Scientist: What surface does this 78-residue minibinder cover? Its target is the phage head-tail joining protein from Betaproteobacteria bacterium ADurb.Bin341.

The target sequence is MRAGRLNRRISIRKSTSSPDSYGGQIPTWSTFLNDAWAQVRPLSMREMWQADQVSSPIDTEFLLRYATGITPSMIVVYDGKEYNIHSVIDVGDKHTELRILASRRST

The starting binder is QHHNGRLSYRERERRYILQLFRIFYRYFRQRGASPAALQRLRRIFEAGLRALDALDGDDDDDYDDAFDEFREALNSGS

A model of the two together, with the target as the first chain:
């Protein structure tokens, strides 16, 4: 991984649940990783799937330095936008970099 | 110059592209994508791997450029 290509800032948030006044659970988002350097690349496949009416599970790749504990239950925040994490990949199990495959949360 | 240690940049990118293929192929097959769409997906990934394997040397910029061309093929479905 070339460090000079990590030219964007992202944050990663995790959810925790807390009870509401009716015995239900309310998610609360807190910062897991703040203001980390990352590379951001689109992975759109819109034209390939339009005839089948299947949306891609992934539209964005985030590349960052290795960190432990990032899970698909967390979200990425980038440029004021939120992304659902589909996969977190440590390529070759080298513990040097992570690739996060994600999709924009808006509808 | 010598590849005496960890995976080369080429081999890391190759493994990543293969892992992406497995993720996308399984996902779209489970969602009932047509055989024609799955064949198109395979062709795009195979072309990306061939382009990566055809590069001379170990210039990281060349590998990044090849990956960008592969991403463009994914975006257009070609």
């Amino acid at each position: 991984m070339r460090a000079g290509r990590l030219n964007r800032r992202i944050s990663i948030r995790k959810s925790t649940s807390s009870p509401d006044s009716y015995g239900g659970q309310i998610p609360t988002w807190s910062t897991f990783l703040n203001d980390a350097w990352a590379q951001v690349r689109p992975l759109s496949m819109r034209e390939m799937w339009q005839a089948d009416q299947v949306s891609s599970p992934i539209d964005t790749e985030f590349l960052l330095r290795y960190a432990t504990g990032i899970t698909p239950s967390m979200i990425v925040v980038y440029d004021g936008k939120e992304y659902n994490i589909h996969s977190v990949i440590d390529v070759g199990d080298k513990h040097t970099e992570l690739r996060i495959l994600a999709s924009r949360r808006s509808t | 110059q010598h590849h005496n240690g960890r995976l080369s940049y080429r081999e890391r990118e190759r493994r990543y592209i293969l892992q992406l293929f497995r993720i996308f192929y399984r996902y779209f097959r489970q969602r009932g994508a047509s055989p024609a769409a799955l064949q198109r997906l395979r062709r795009i990934f195979e072309a990306g791997l061939r382009a990566l394997d055809a590069l001379d040397g170990d210039d990281d910029d060349d590998y990044d450029d090849a990956f960008d061309e592969f991403r463009e093929a994914l975006n257009s479905g070609s």

Colleague: It covers a hydrophobic patch around target Met45, Met48 and Trp49, a strand surface bearing Ile89, Val91 and Leu101, and a basic region with Arg2, Arg5, Arg41 and Arg99. All structures and outcomes here are computed, not measured.

Scientist: What do Arg12Glu and Gly77Trp do to the binder?

Colleague: Arg12, in helix 1, touches target Val91, hydrogen-bonds to Thr96 and pairs with Glu97, while the binder's loop residue Gly77 grazes target Met48. Computed binding goes down. Glu12 pairs with target Lys94, and Trp77 rests on target Met45 and Met48, but binder Ile44 loses its Met48 contact. Either substitution could be responsible.

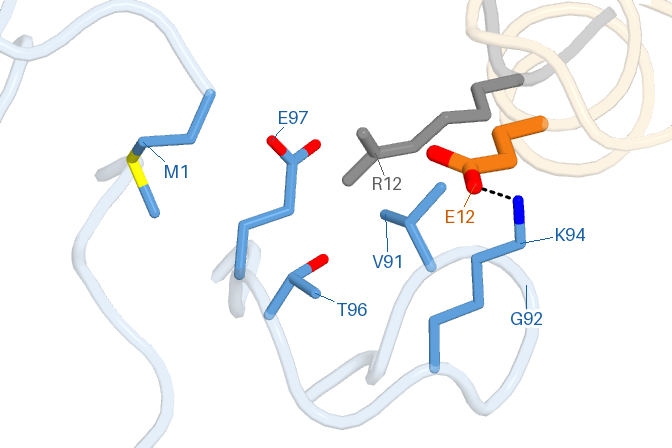
Arg12Glu near target Lys94 and Glu97, with the old side chain gray, the new one orange and target residues blue. These views use one predicted model apiece and draw its polar contacts as dashes; the text goes by what most predictions agree on, which may be fewer bonds.

Scientist: What about Ala37Gln with Phe67Glu?

Colleague: Ala37, in helix 2, lies against target Trp49, and Phe67, in helix 3, against target Arg41. Computed binding stays about level, so the start remains the current lead. Gln37 hydrogen-bonds to the target's Met48 backbone and Glu67 pairs with Arg41, but binder Ser34 loses its bonds to target Asp52. Gains and losses may cancel.

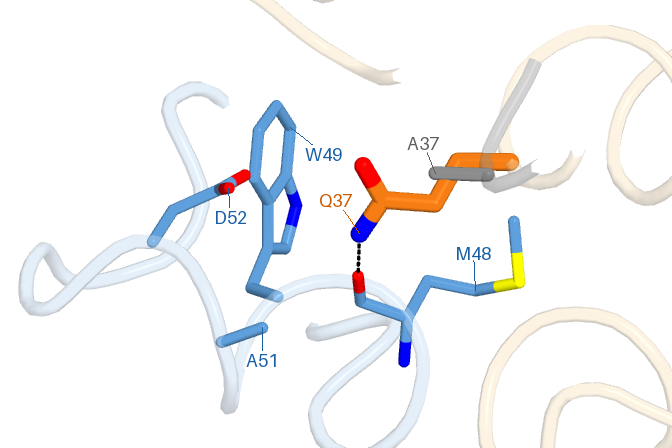
Ala37Gln beside target Met48, Trp49 and Asp52.

Scientist: And Tyr16Arg?

Colleague: This helix 1 tyrosine hydrogen-bonds to target Glu61 and nestles among Ile89, Val91 and Arg99. Computed binding goes down sharply, and the mutant cannot be placed reliably. Arginine probably fits the ring's site poorly and brings positive charge near target Arg99.

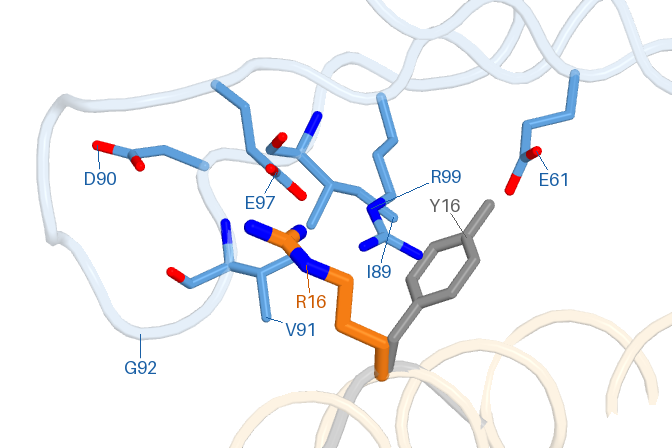
Tyr16Arg overlaid on the earlier pose, near target Glu61, Ile89, Val91 and Arg99.

Scientist: How does Tyr27Thr fare?

Colleague: Tyr27, further along helix 1, leans on target Pro57. Computed binding is essentially unchanged, and the current lead stays. Threonine keeps that contact, while binder Arg31 gains hydrogen bonds to target Ser55. The ring seems dispensable here.

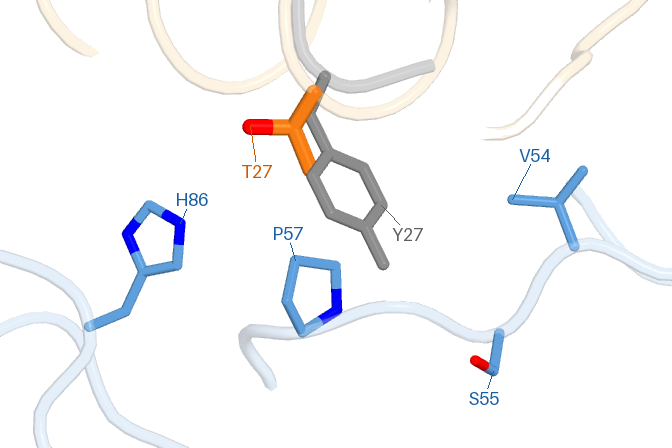
Tyr27Thr beside target Ser55 and Pro57.

Scientist: Suppose Tyr16Asn comes with Tyr27Gln?

Colleague: These replace the rings on the target's strand surface and Pro57, respectively, and computed binding goes down. Gln27 keeps Pro57 and hydrogen-bonds to target Ser56, but Asn16 only brushes target Val91 and Arg99, and binder Glu13 loses its salt bridge to that arginine. Lost packing at position 16 is the likelier cause, though it isn't isolated.

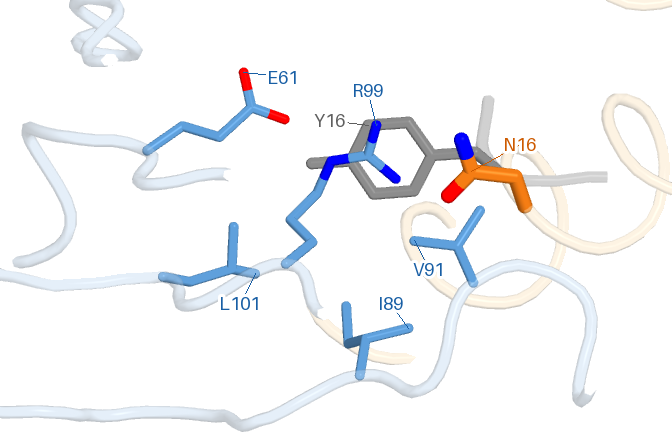
Tyr16Asn among target Glu61, Ile89, Val91 and Arg99.

Scientist: What happens with Leu41Arg and Leu74Ile?

Colleague: Binder Leu41, in helix 2, touches target Met48 and Trp49, and Leu74, in helix 3, touches target Met45. Computed binding goes down steeply, with no dependable placement. A charge in the hydrophobic patch is a plausible cause, but isoleucine's different branching may contribute.

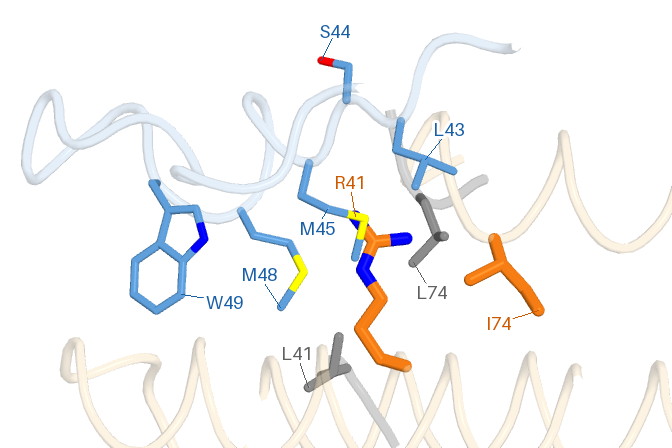
Leu41Arg and Leu74Ile near target Met45, Met48 and Trp49.

Scientist: And Phe67Arg?

Colleague: That removes the ring lying against target Arg41. Computed binding goes down. Arg67 hydrogen-bonds to target Gln39 but sits near Arg41 and Arg99, where repulsion probably outweighs the new bond.

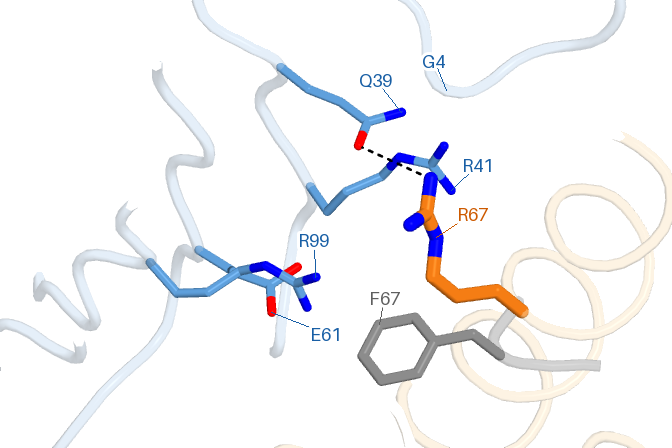
Phe67Arg beside target Gln39, Arg41 and Arg99.

Scientist: What do Arg31Gln and Arg71Leu give?

Colleague: Arg31, in helix 1, touches target Val54. Arg71, in helix 3, lies along target Arg41, Pro42 and Leu43, bonding to the proline's backbone. Computed binding goes up, and this mutant becomes the current lead. Gln31 keeps Val54, Leu71 rests on Arg41 and Leu43, and binder Asp68 replaces Asp64 as a partner for target Arg41. Removing a positive charge beside that arginine may help, though neither substitution is tested alone.

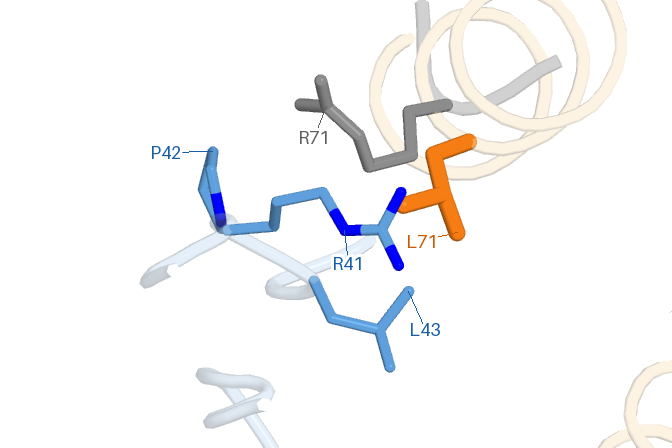
Arg71Leu beside target Arg41, Pro42 and Leu43.

Scientist: On that background, what about Tyr27Ile and Ala37Leu?

Colleague: The old residues touch target Pro57 and Trp49, respectively. With the pair, computed binding goes up, so both carry forward. Ile27 keeps Pro57, Leu37 reaches target Met48 and Asp52, and binder Gln31 bonds to the target's Ser55 backbone. Aliphatic side chains may fit the patch's rim better, but the credit can't be divided.

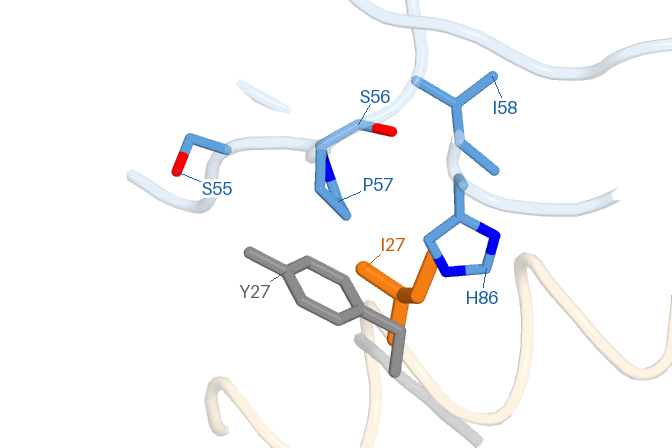
Tyr27Ile near target Ser55, Pro57 and Ile58.

Scientist: What does Phe67Glu do by itself here?

Colleague: Phe67 still rests on target Arg41. Computed binding goes up, and the substitution joins the current lead. Glu67 forms salt bridges with target Arg5, Arg41 and Arg99, which apparently outweigh the like charge of nearby Glu61. Binder Arg40 also pairs with target Glu47. Earlier, Ala37Gln or the different background may have masked this benefit.

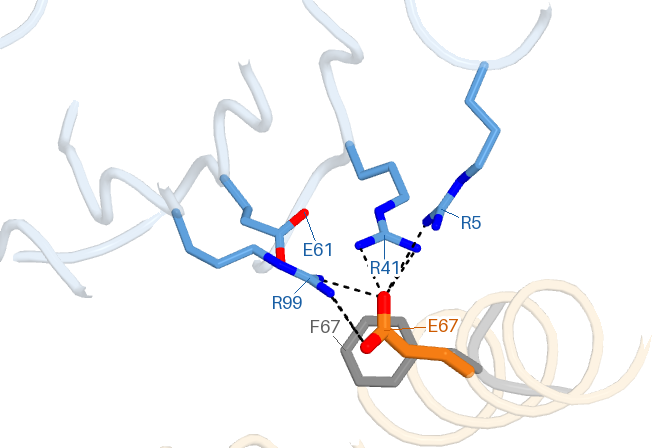
Phe67Glu among target Arg5, Arg41, Glu61 and Arg99.

Scientist: How about Leu74Phe?

Colleague: The leucine sits against target Met45. Computed binding goes down. Phenylalanine keeps Met45 and adds target Leu43, while binder Arg40 loses its bridge to target Glu47. The ring may be too bulky to fit without disturbing contacts elsewhere.

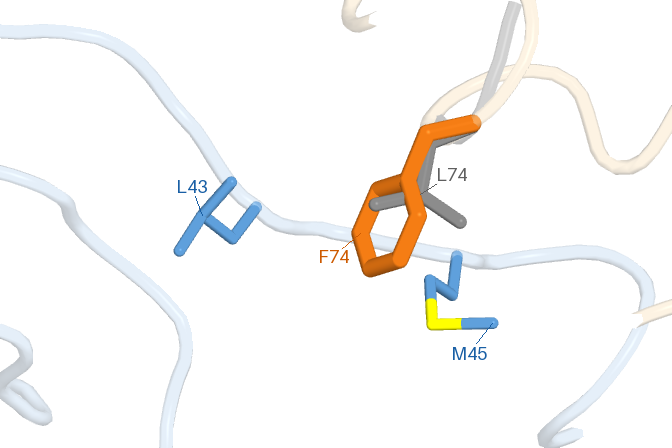
Leu74Phe beside target Leu43 and Met45.

Scientist: And Glu13Leu with Leu18Gln?

Colleague: Both lie in helix 1. Glu13 pairs with target Arg99, close to Glu97, whereas Leu18 has no consistent target partner. Computed binding goes far down, and the complex has no trustworthy arrangement. The lost salt bridge is the natural suspect, although Leu18 could matter to the binder's fold.

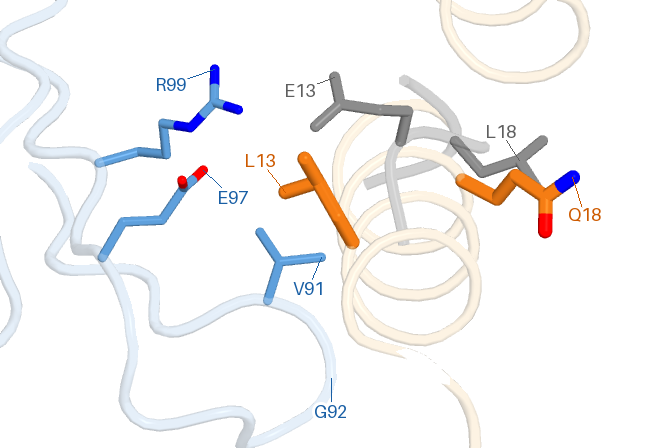
Glu13Leu and Leu18Gln overlaid on the earlier pose, with target Glu97 and Arg99.

Scientist: What if Leu71His accompanies Leu74Phe?

Colleague: These leucines touch target Arg41 and Met45, respectively. Computed binding goes down for this mutant. His71 adds a hydrogen bond to target Glu61 and Phe74 reaches target Leu43, but binder Phe28 and Leu41 both lose target Met48. The new contacts seem to come at the expense of the hydrophobic patch.

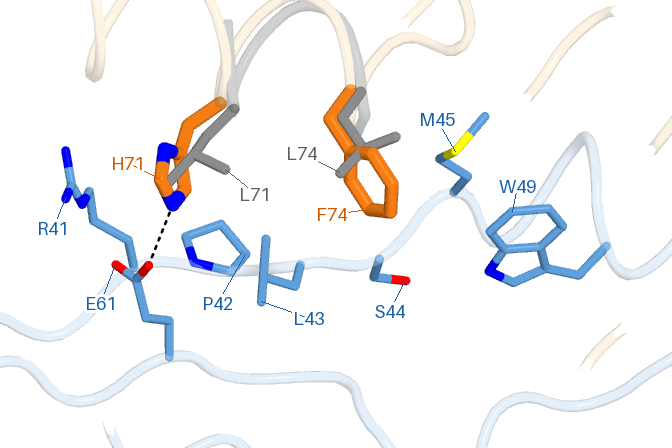
Leu71His and Leu74Phe near target Arg41, Leu43, Met45 and Glu61.

Scientist: And Leu71His alone?

Colleague: Replacing just the leucine on target Arg41 sends computed binding down. Histidine keeps that contact and hydrogen-bonds to target Arg41 and Glu61, so the contacts don't explain the loss. Perhaps those bonds fail to repay the cost of taking a polar ring out of water.

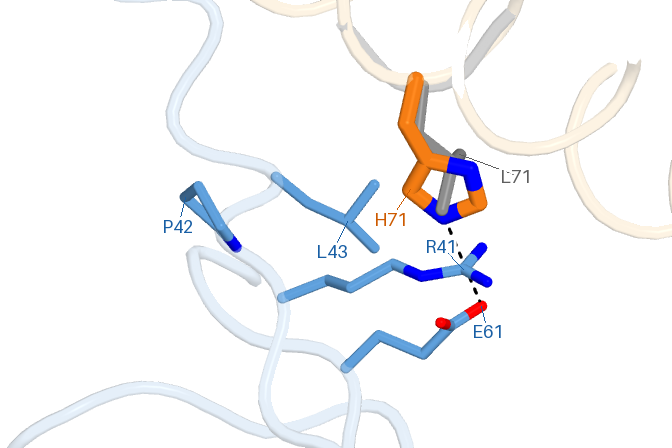
Leu71His beside target Arg41 and Glu61.

Scientist: What about Glu13Leu alone?

Colleague: That removes the carboxylate paired with target Arg99. Computed binding goes down sharply, leaving no reliable placement. This substitution is enough without Leu18Gln, which suggests the salt bridge matters more than any repulsion from target Glu97.

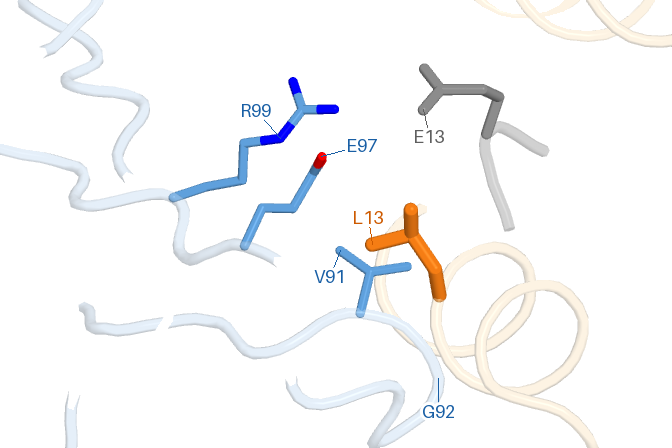
Glu13Leu overlaid on the earlier pose, near target Glu97 and Arg99.

Scientist: How does Leu74Asp compare with the current lead?

Colleague: It replaces the leucine against target Met45, and computed binding goes down a long way. The binder shifts, Asp74 finds no lasting contact, and binder Phe28 also loses Met45. A short, charged side chain probably cannot cover this nonpolar spot.

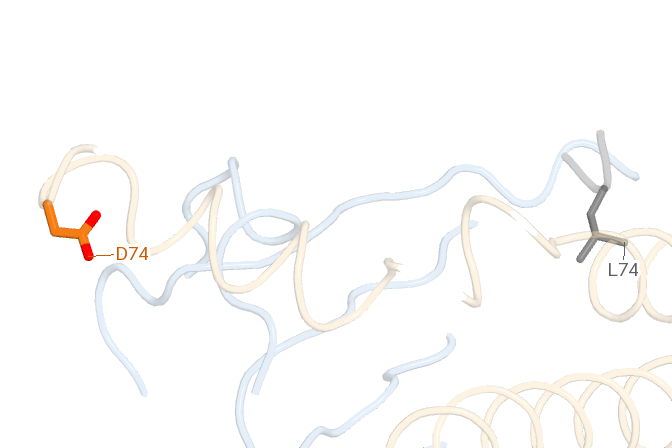
Leu74Asp, with the old binder overlaid on the new pose.

Scientist: And Glu13Leu together with Leu71His?

Colleague: The old residues meet target Arg99 and Arg41, respectively. Computed binding goes down heavily, and the placement is too uncertain to read contacts from. This resembles Glu13Leu alone, with no sign that histidine compensates.

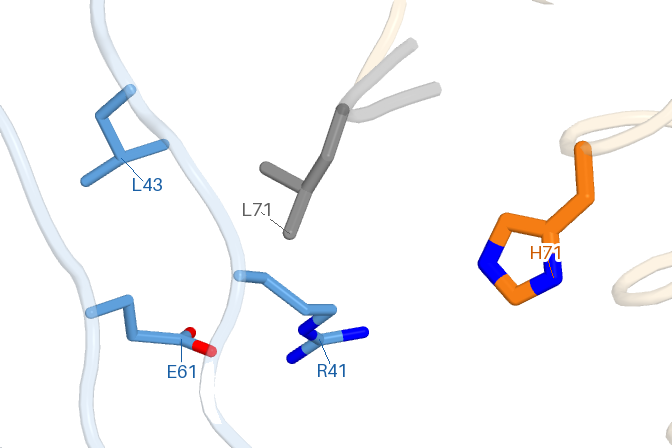
Leu71His overlaid on the earlier pose, near target Arg41, Leu43 and Glu61.

Scientist: Which design comes out best overall?

Colleague: The one carrying Tyr27Ile, Arg31Gln, Ala37Leu, Phe67Glu and Arg71Leu. Its computed binding is far above the start's, and its interface is predicted with confidence.

Its sequence is QHHNGRLSYRERERRYILQLFRIFYRIFRQQGASPALLQRLRRIFEAGLRALDALDGDDDDDYDDAEDEFLEALNSGS

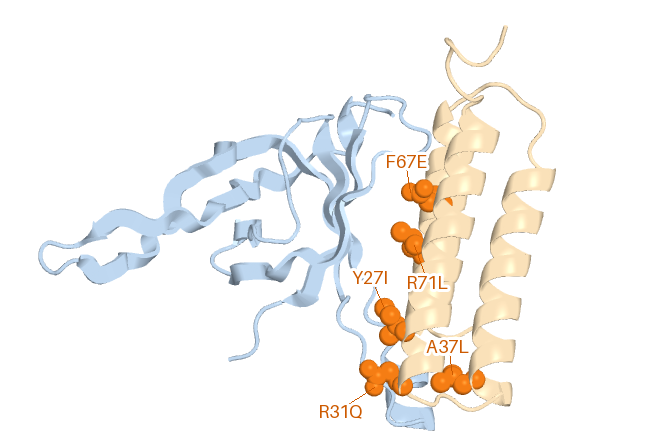
The final complex, with the target pale blue, the binder pale orange and side chains that differ from the start as orange spheres.

Scientist: So what does this target want from a binder?

Colleague: The predictions favor acidic residues facing its arginines, especially binder Glu13 and Glu67, with aspartates at 61, 64, 65 and 68 adding salt bridges. On the strand surface they favor binder Tyr16, which combines ring packing with a hydrogen bond.

Around the hydrophobic patch, binder Phe24, Phe28, Leu41 and Leu74 supply nonpolar contacts, although only position 74 is varied alone. Binder Ile27 and Leu37 are favored as a pair, as are Gln31 and Leu71, and leucine does better than histidine at 71.

The predictions argue against positive charge facing the basic region, leucine at 13, arginine at 16, and either aspartate or phenylalanine at 74. An added contact can accompany weaker computed binding, so each side chain is best judged by how it suits the whole interface.